# Designing a minibinder for a bacterial DUF3168 domain-containing protein

The surface covered by this 79-residue minibinder was a helical face of a bacterial DUF3168 domain-containing protein, together with nearby loops and both ends of the target chain. Alanines lay along that face among polar and charged side chains.

Target sequence: MKFEQAEAAVRAYFNTGWAARTPIAWPDVSFTPPNNATWVRFSMKNNDGYQASMGSPGSNRFRRVGMVYIDIFQPAGQGSIDARKKADIAHDIFLANTLPGITFSNINARDIGKDATGAYQWKVSAAFKYDRIA

Starting binder: HEEVALRLDFAARDPSGDLFRFVIDFAEEDPDSYRPVGLTLRDKDGRVLARMSEREFRRAVRRHPGAAPPALAALRAFS

Predicted starting complex, target first:
Amino acid sequence: MKFEQAEAAVRAYFNTGWAARTPIAWPDVSFTPPNNATWVRFSMKNNDGYQASMGSPGSNRFRRVGMVYIDIFQPAGQGSIDARKKADIAHDIFLANTLPGITFSNINARDIGKDATGAYQWKVSAAFKYDRIA
Amino acid sequence: HEEVALRLDFAARDPSGDLFRFVIDFAEEDPDSYRPVGLTLRDKDGRVLARMSEREFRRAVRRHPGAAPPALAALRAFS
């Protein structure tokens, strides 16, 4: 997969598993957080890759790795229970690991606590890997 | 009917709150060379509600802010 293809596939994978449970803030898309409902932010970071095979020009494997993050926000005054439930759902989406061509691993969920606006936050992270053939 | 190598789903809800999906099917012609071969609207159980052209799909998905960015990005990335 090319970089743009992998990102689109991971966004689709999360979107499908999330099943429109909350509004989602996508990278570089205008978004106004709701003041009375849980919402999430999707982000993705590519790390350094490496060549995983050699000696076959046009058919060599180049392994690409990185992290995907789901930040979960429950607005101030609504407690923290829904954010925790949503963190379990987001964690299980990546744990299922059913996206063809991309492998997720090291799925973690962290209780961040209240942010500067008083919203309660959880952060779910997953490592990913996929191959580019070139 | 072409062989589907990759299927991407994009969940959305109608005004009544019922779940449905925008679905793009891709064929792979060469390694990392994908082409869209099917654009459908499906219910929560996978039943096809409509088959669409790319123009119709883009127009329909844009009415759903949660699904539009990832769906449009996928059409761009795999074209």
């Amino acid at each position: 997969m090319k970089f743009e293809q992998a990102e689109a596939a991971v966004r689709a994978y999360f979107n499908t598993g999330w099943a429109a449970r909350t509004p989602i803030a996508w990278p570089d898309v205008s978004f106004t957080p709701p003041n009375n409902a849980t919402w999430v932010r999707f982000s993705m970071k590519n790390n350094d890759g490496y060549q995983a095979s050699m000696g076959s020009p046009g058919s060599n494997r180049f392994r690409r790795v990185g992290m995907v993050y789901i930040d979960i926000f429950q607005p101030a005054g609504q407690g923290s229970i829904d954010a925790r439930k949503k963190a379990d759902i987001a964690h299980d989406i990546f744990l299922a690991n059913t996206l063809p061509g991309i492998t997720f691993s090291n799925i973690n969920a962290r209780d961040i606590g209240k942010d500067a606006t008083g919203a309660y936050q959880w952060k779910v992270s997953a490592a990913f890997k996929y191959d580019r053939i070139a | 009917h072409e062989e589907v190598a990759l299927r991407l789903d994009f969940a959305a809800r109608d005004p009544s709150g019922d779940l449905f999906r925008f679905v793009i099917d891709f064929a792979e012609e060469d390694p990392d060379s994908y082409r869209p071969v099917g654009l459908t609207l499906r219910d929560k159980d996978g039943r096809v509600l409509a088959r669409m052209s790319e123009r119709e799909f883009r127009r329909a998905v844009r009415r759903h802010p949660g699904a539009a960015p990832p769906a449009l990005a996928a059409l761009r990335a795999f074209s």

All structures and binding changes described here came from computation, not experiment. Each variant was made from the parent sequence, meaning the best design up to that point. Target residues are labelled as such, and all others belong to the binder.

## 1. D9N and Y34L

With the parent sequence as the baseline, D9N with Y34L left predicted affinity about level, and neither was kept. In strand 1, N9 retained the hydrogen bond to target T16, plausibly because it came from the backbone. L34 lost tyrosine's slight touch on target Q5, and D32 let go of target M1, while A77 gained a backbone hydrogen bond to target Q5.

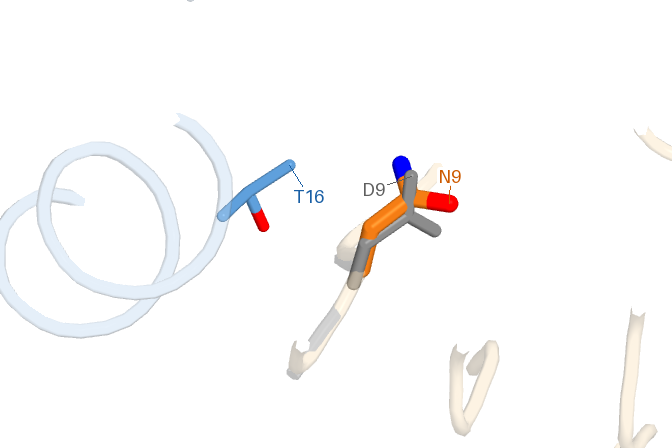
D9N beside target T16, with the old side chain gray, the new one orange and the target blue. Throughout, dashed lines are the polar contacts of just the one model drawn; a bond that most other predictions lack is treated as absent in the text.

## 2. L6Q and L8H

Per the model, L6Q with L8H probably lowered affinity. In strand 1, L8 had rested against target A9 and A12, while L6 grazed target M1 and P100. Polar replacements may suit this nonpolar patch poorly, though the variant could not be placed reliably.

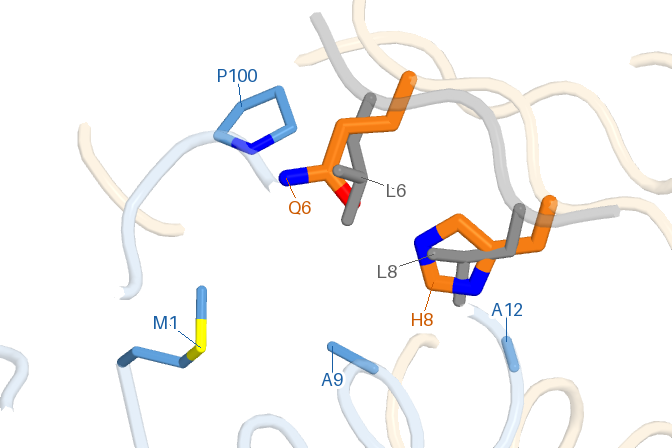
L8H and L6Q with target M1, A9, A12 and P100.

## 3. R13F and A77L

For the R13F and A77L variant, predicted affinity declined sharply, and no dependable binding arrangement emerged. R13 had hydrogen-bonded to the backbone of target A19 and A20, which a phenylalanine side chain cannot do. Leucine in helix 2 may also have crowded target E4 and Q5, where A77 had fitted.

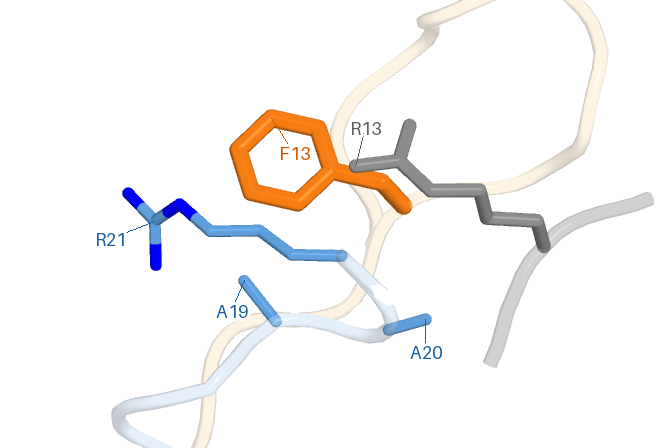
R13F overlaid on the parent's pose, near target A19, A20 and R21.

## 4. A11H and A74H

Relative to the parent sequence, A11H with A74H greatly lowered predicted affinity. A11 had made a backbone hydrogen bond to target N15 and lain against target A19, while A74 brushed target A8. Histidine may be too bulky at either site, but the new contacts remained uncertain.

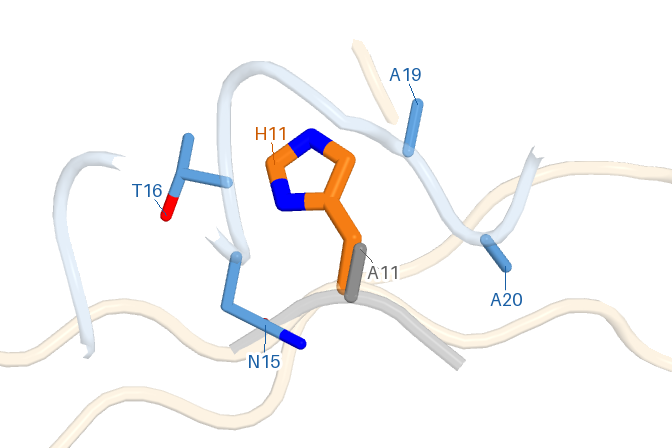
A11H among target N15, T16, A19 and A20.

## 5. L8Y, D32G and R76L

According to the model, L8Y, D32G and R76L together probably weakened binding. The complex was not confidently modelled. Glycine removed the loop carboxylate that had paired with target R132 and hydrogen-bonded to the backbone of target M1 and I133. R76L removed the charge that paired with target E4, and L8Y added bulk by target A9 and A12, so the cause could not be isolated.

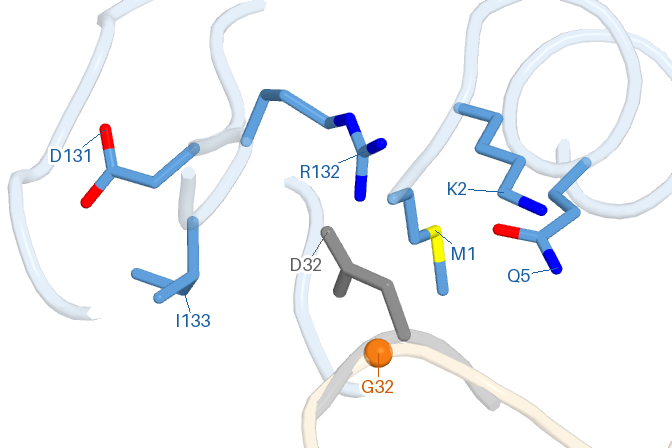
D32G overlaid on the parent's pose, near target M1, R132 and I133.

## 6. P69K and F78Y

For the P69K and F78Y variant, computed affinity declined, with no reliable placement on the target. In helix 2, P69 had nestled against target W26 and V29, and F78 against target Q5. A flexible, charged lysine may be a poor substitute for proline against tryptophan, though F78Y could also have contributed.

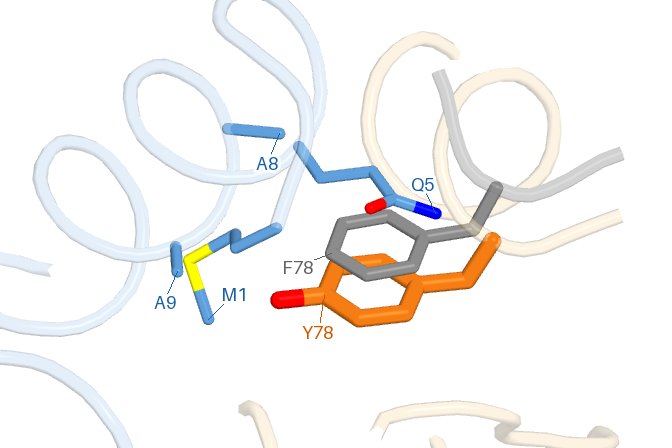
F78Y with target M1, Q5, A8 and A9.

## 7. R21Y, A50K and A73Y

Against the parent sequence, R21Y, A50K and A73Y greatly raised predicted affinity, and all were carried forward. Where A73 had only grazed target A8, Y73 spread from helix 2 across target E7, A8 and R11. Y21 gave strand 2 a new contact with target T16, while position 50 stayed off the interface.

The rings probably helped by covering more of the target helix, although their shares were not separated. Elsewhere, L6 settled against target M1, and the salt bridge from R76 to target E4 disappeared.

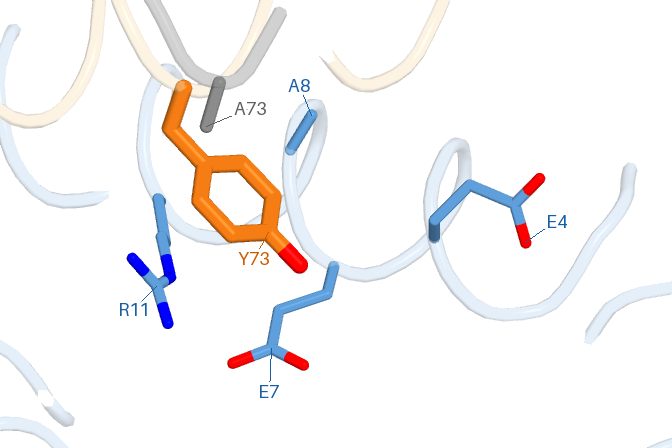
A73Y with target E4, E7, A8 and R11.

## 8. D9E, Y21F and Y34I

Per the model, D9E, Y21F and Y34I probably cut affinity substantially. E9 and F21 both stayed on target T16, but I34 lost tyrosine's contact with target Q5. L6, P31 and D32 also lost contacts with the target's chain ends, suggesting that this edge of the interface loosened.

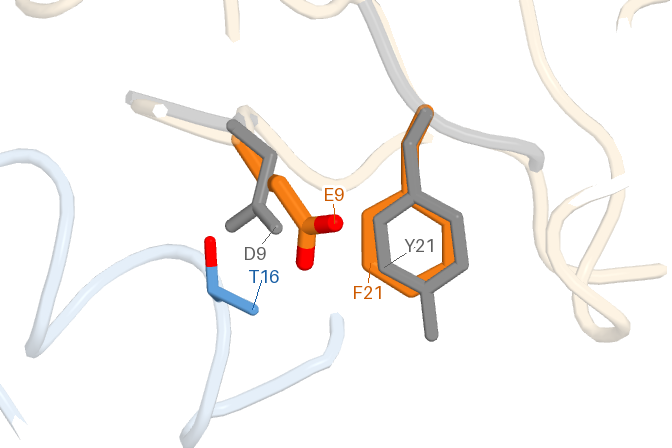
D9E and Y21F beside target T16.

## 9. D9N, D32N and F78H

For the D9N, D32N and F78H variant, predicted affinity fell. N9 and H78 preserved the earlier contacts. N32 still hydrogen-bonded to the target backbone but lacked the charge for a salt bridge with target R132. That is a plausible cause, although L6 and Y21 also slipped off target M1 and T16, respectively.

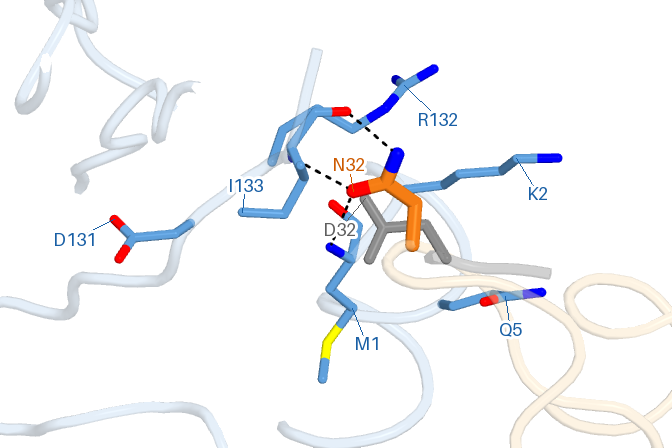
D32N near target M1, K2, R132 and I133.

## 10. F10M, A11H and P70F

Compared with the parent sequence, F10M, A11H and P70F lowered expected affinity steeply and left the binder's position uncertain. F10 and A11 had held strand 1 along target A12, N15 and T16, while P70 met target R11, N15 and W26. Larger residues at 11 and 70 may have prevented such a close approach.

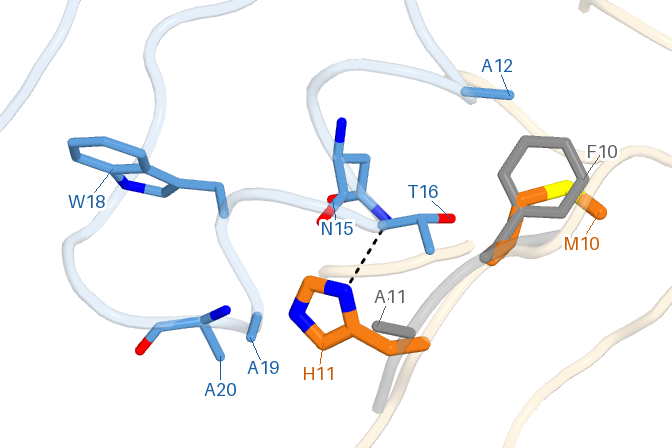
A11H and F10M near target A12, N15, T16 and A19.

## 11. F10E, G66E and Y73A

The model indicated that F10E, G66E and Y73A probably weakened binding greatly, and it gave no trustworthy complex. The rings covering target A12 and target E7, A8 and R11 were gone. Glutamate also replaced the loop glycine whose backbone had bonded to target N15. Lost packing and added charge could both have mattered.

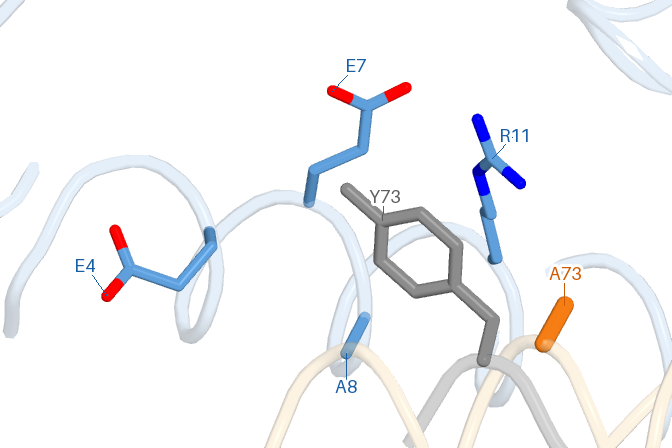
Y73A overlaid on the parent's pose, with target E4, E7, A8 and R11.

## 12. R13N, A67G and F78Y

For the R13N, A67G and F78Y variant, modelled affinity dropped sharply. The shorter N13 lost the hydrogen bond to the backbone of target A19. G67 still skimmed target N15, though glycine can destabilize a helix. Y78 gained a hydrogen bond to the backbone of target Q5 and contact with target A8, but L6, L8 and Y21 each lost packing.

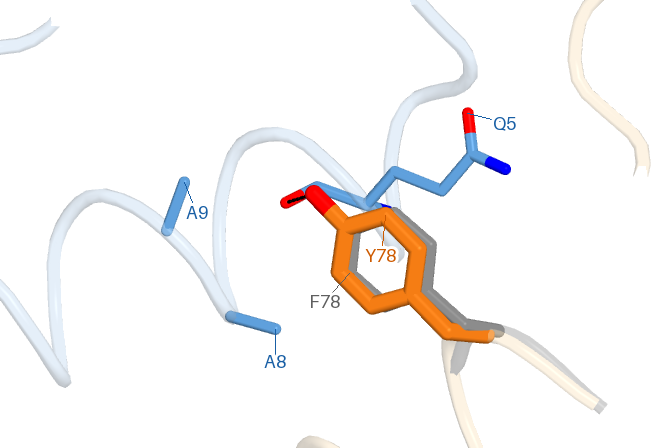
F78Y beside target Q5, A8 and A9.

## 13. D32W and Y73Q

With the parent sequence as the baseline, D32W and Y73Q greatly reduced predicted affinity. W32 lay against target M1 and I133 but gave up the hydrogen bonds to their backbone and the salt bridge to target R132. Q73 kept tyrosine's neighbors and added hydrogen bonds to target E7 and R11, which apparently could not offset losing the carboxylate, the ring or both.

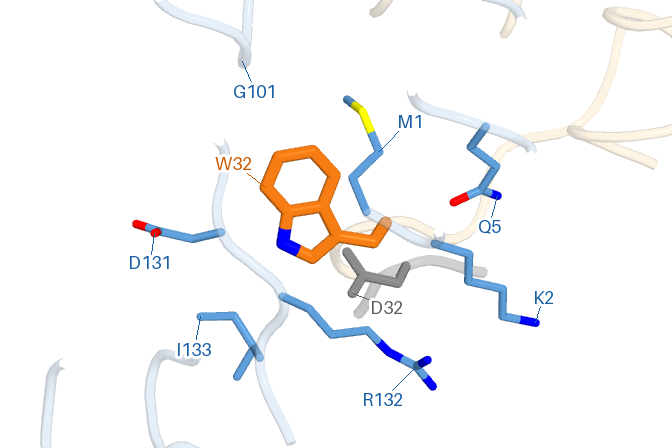
D32W near target M1, R132 and I133.

## 14. D9E and F78Y

Per the model, D9E with F78Y probably lowered affinity by a wide margin. E9 held on to target T16, and Y78 again bonded to the backbone of target Q5. However, L6, Y21 and P31 parted from target M1, T16 and I133, respectively. Accommodating either longer side chain may have shifted the binder.

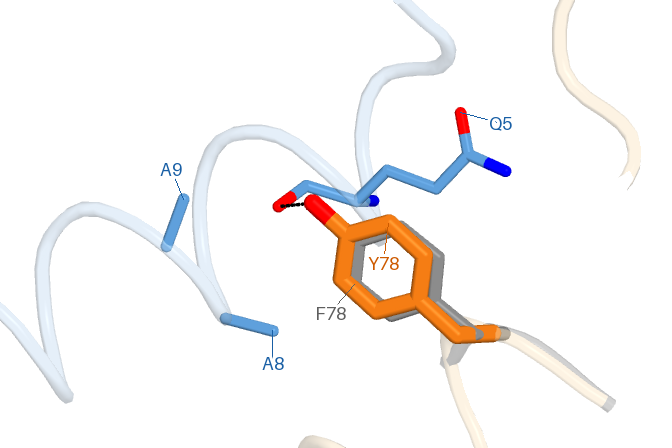
F78Y with target Q5, A8 and A9.

## 15. Y34W and P36L

For the Y34W and P36L variant, predicted affinity improved, and both changes entered the parent sequence. In strand 3, W34 kept contact with target Q5 and also reached target M1, whose nonpolar side chain suits a broad indole ring. Position 36 had no steady target contact before or after, so any effect there was presumably indirect. P70 lost contact with target R11.

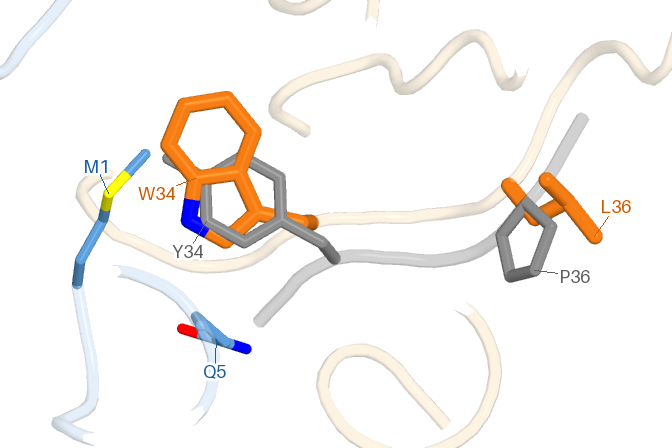
Y34W and P36L with target M1 and Q5.

## 16. V37I and G66A

Relative to the parent sequence, V37I with G66A raised predicted affinity, and both were kept. G66 had by then only brushed target N15, whereas A66 made a backbone hydrogen bond to it, and P70 regained target R11. Alanine may have steadied the loop. Position 37 stayed off the interface but could have acted through the fold.

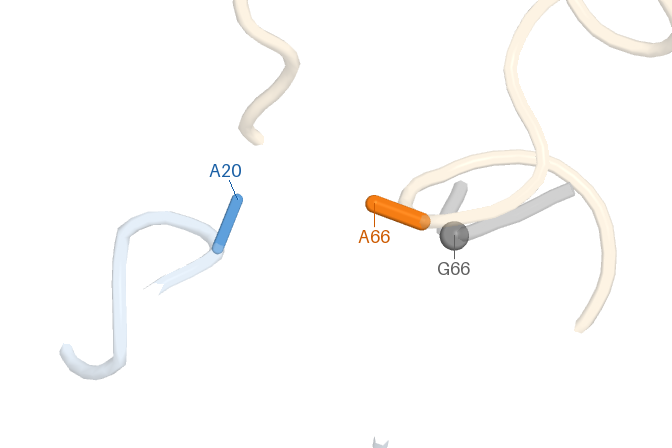
G66A with target A20.

## 17. D9T and P70H

According to the model, D9T with P70H probably reduced affinity severely. T9 added a hydrogen bond to target T16. H70 hydrogen-bonded to target W26 but lost proline's packing against target R11 and N15, and neighboring P69 came away from target W26. The compact proline's fit may have been worth more than the new bonds.

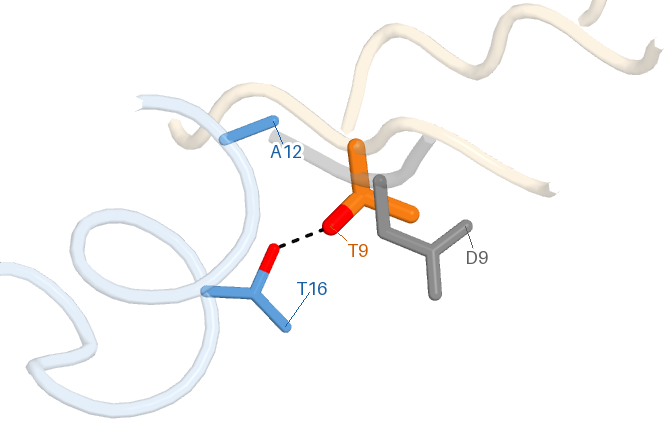
D9T beside target A12 and T16.

## 18. D18G, W34L and Y73A

For the D18G, W34L and Y73A variant, computed affinity declined steeply, and the bound arrangement was unresolved. D18 had made no lasting target contact, whereas W34 had covered target M1 and Y73 had spanned target E7, A8 and R11. Removing the rings is a likely explanation, though glycine may also have weakened strand 2.

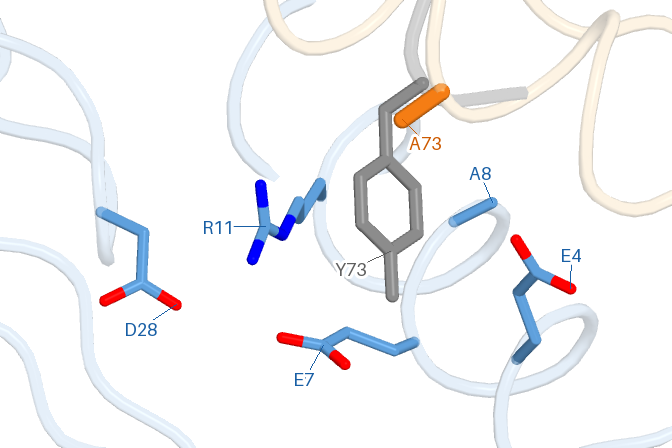
Y73A near target E4, E7, A8 and R11.

## The final design and what the target favors

The best design was variant 16, carrying R21Y, Y34W, P36L, V37I, A50K, G66A and A73Y. Its interface was confidently modelled, and its predicted binding was far better than that of the starting binder.

Final binder: HEEVALRLDFAARDPSGDLFYFVIDFAEEDPDSWRLIGLTLRDKDGRVLKRMSEREFRRAVRRHPAAAPPALYALRAFS

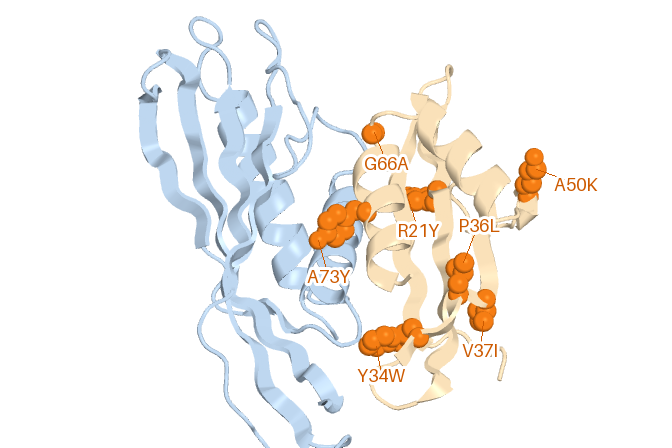
The final complex, with the target pale blue, the binder pale orange and side chains that differ from the start as orange spheres.

The predictions favored a close-fitting strand 1, with nonpolar L8 and F10 over target A12, backbone hydrogen bonds from D9 and a small A11 to target T16 and N15, and a long R13 reaching the backbone of target A19. They also favored aromatic coverage: Y21 on target T16, W34 on target M1, and Y73 across target E7, A8 and R11. Preferred designs paired an acidic D32 with target R132 and placed compact A66, P69 and P70 around target N15 and W26.

The predictions disfavored variants with polar residues at 6 and 8, bulk at 11 or 70, no carboxylate at 32, no ring at 73, or tyrosine at 78, although each of these came with other changes. New hydrogen bonds did not rescue predicted affinity when packing such as L6 on target M1 or Y21 on target T16 was lost.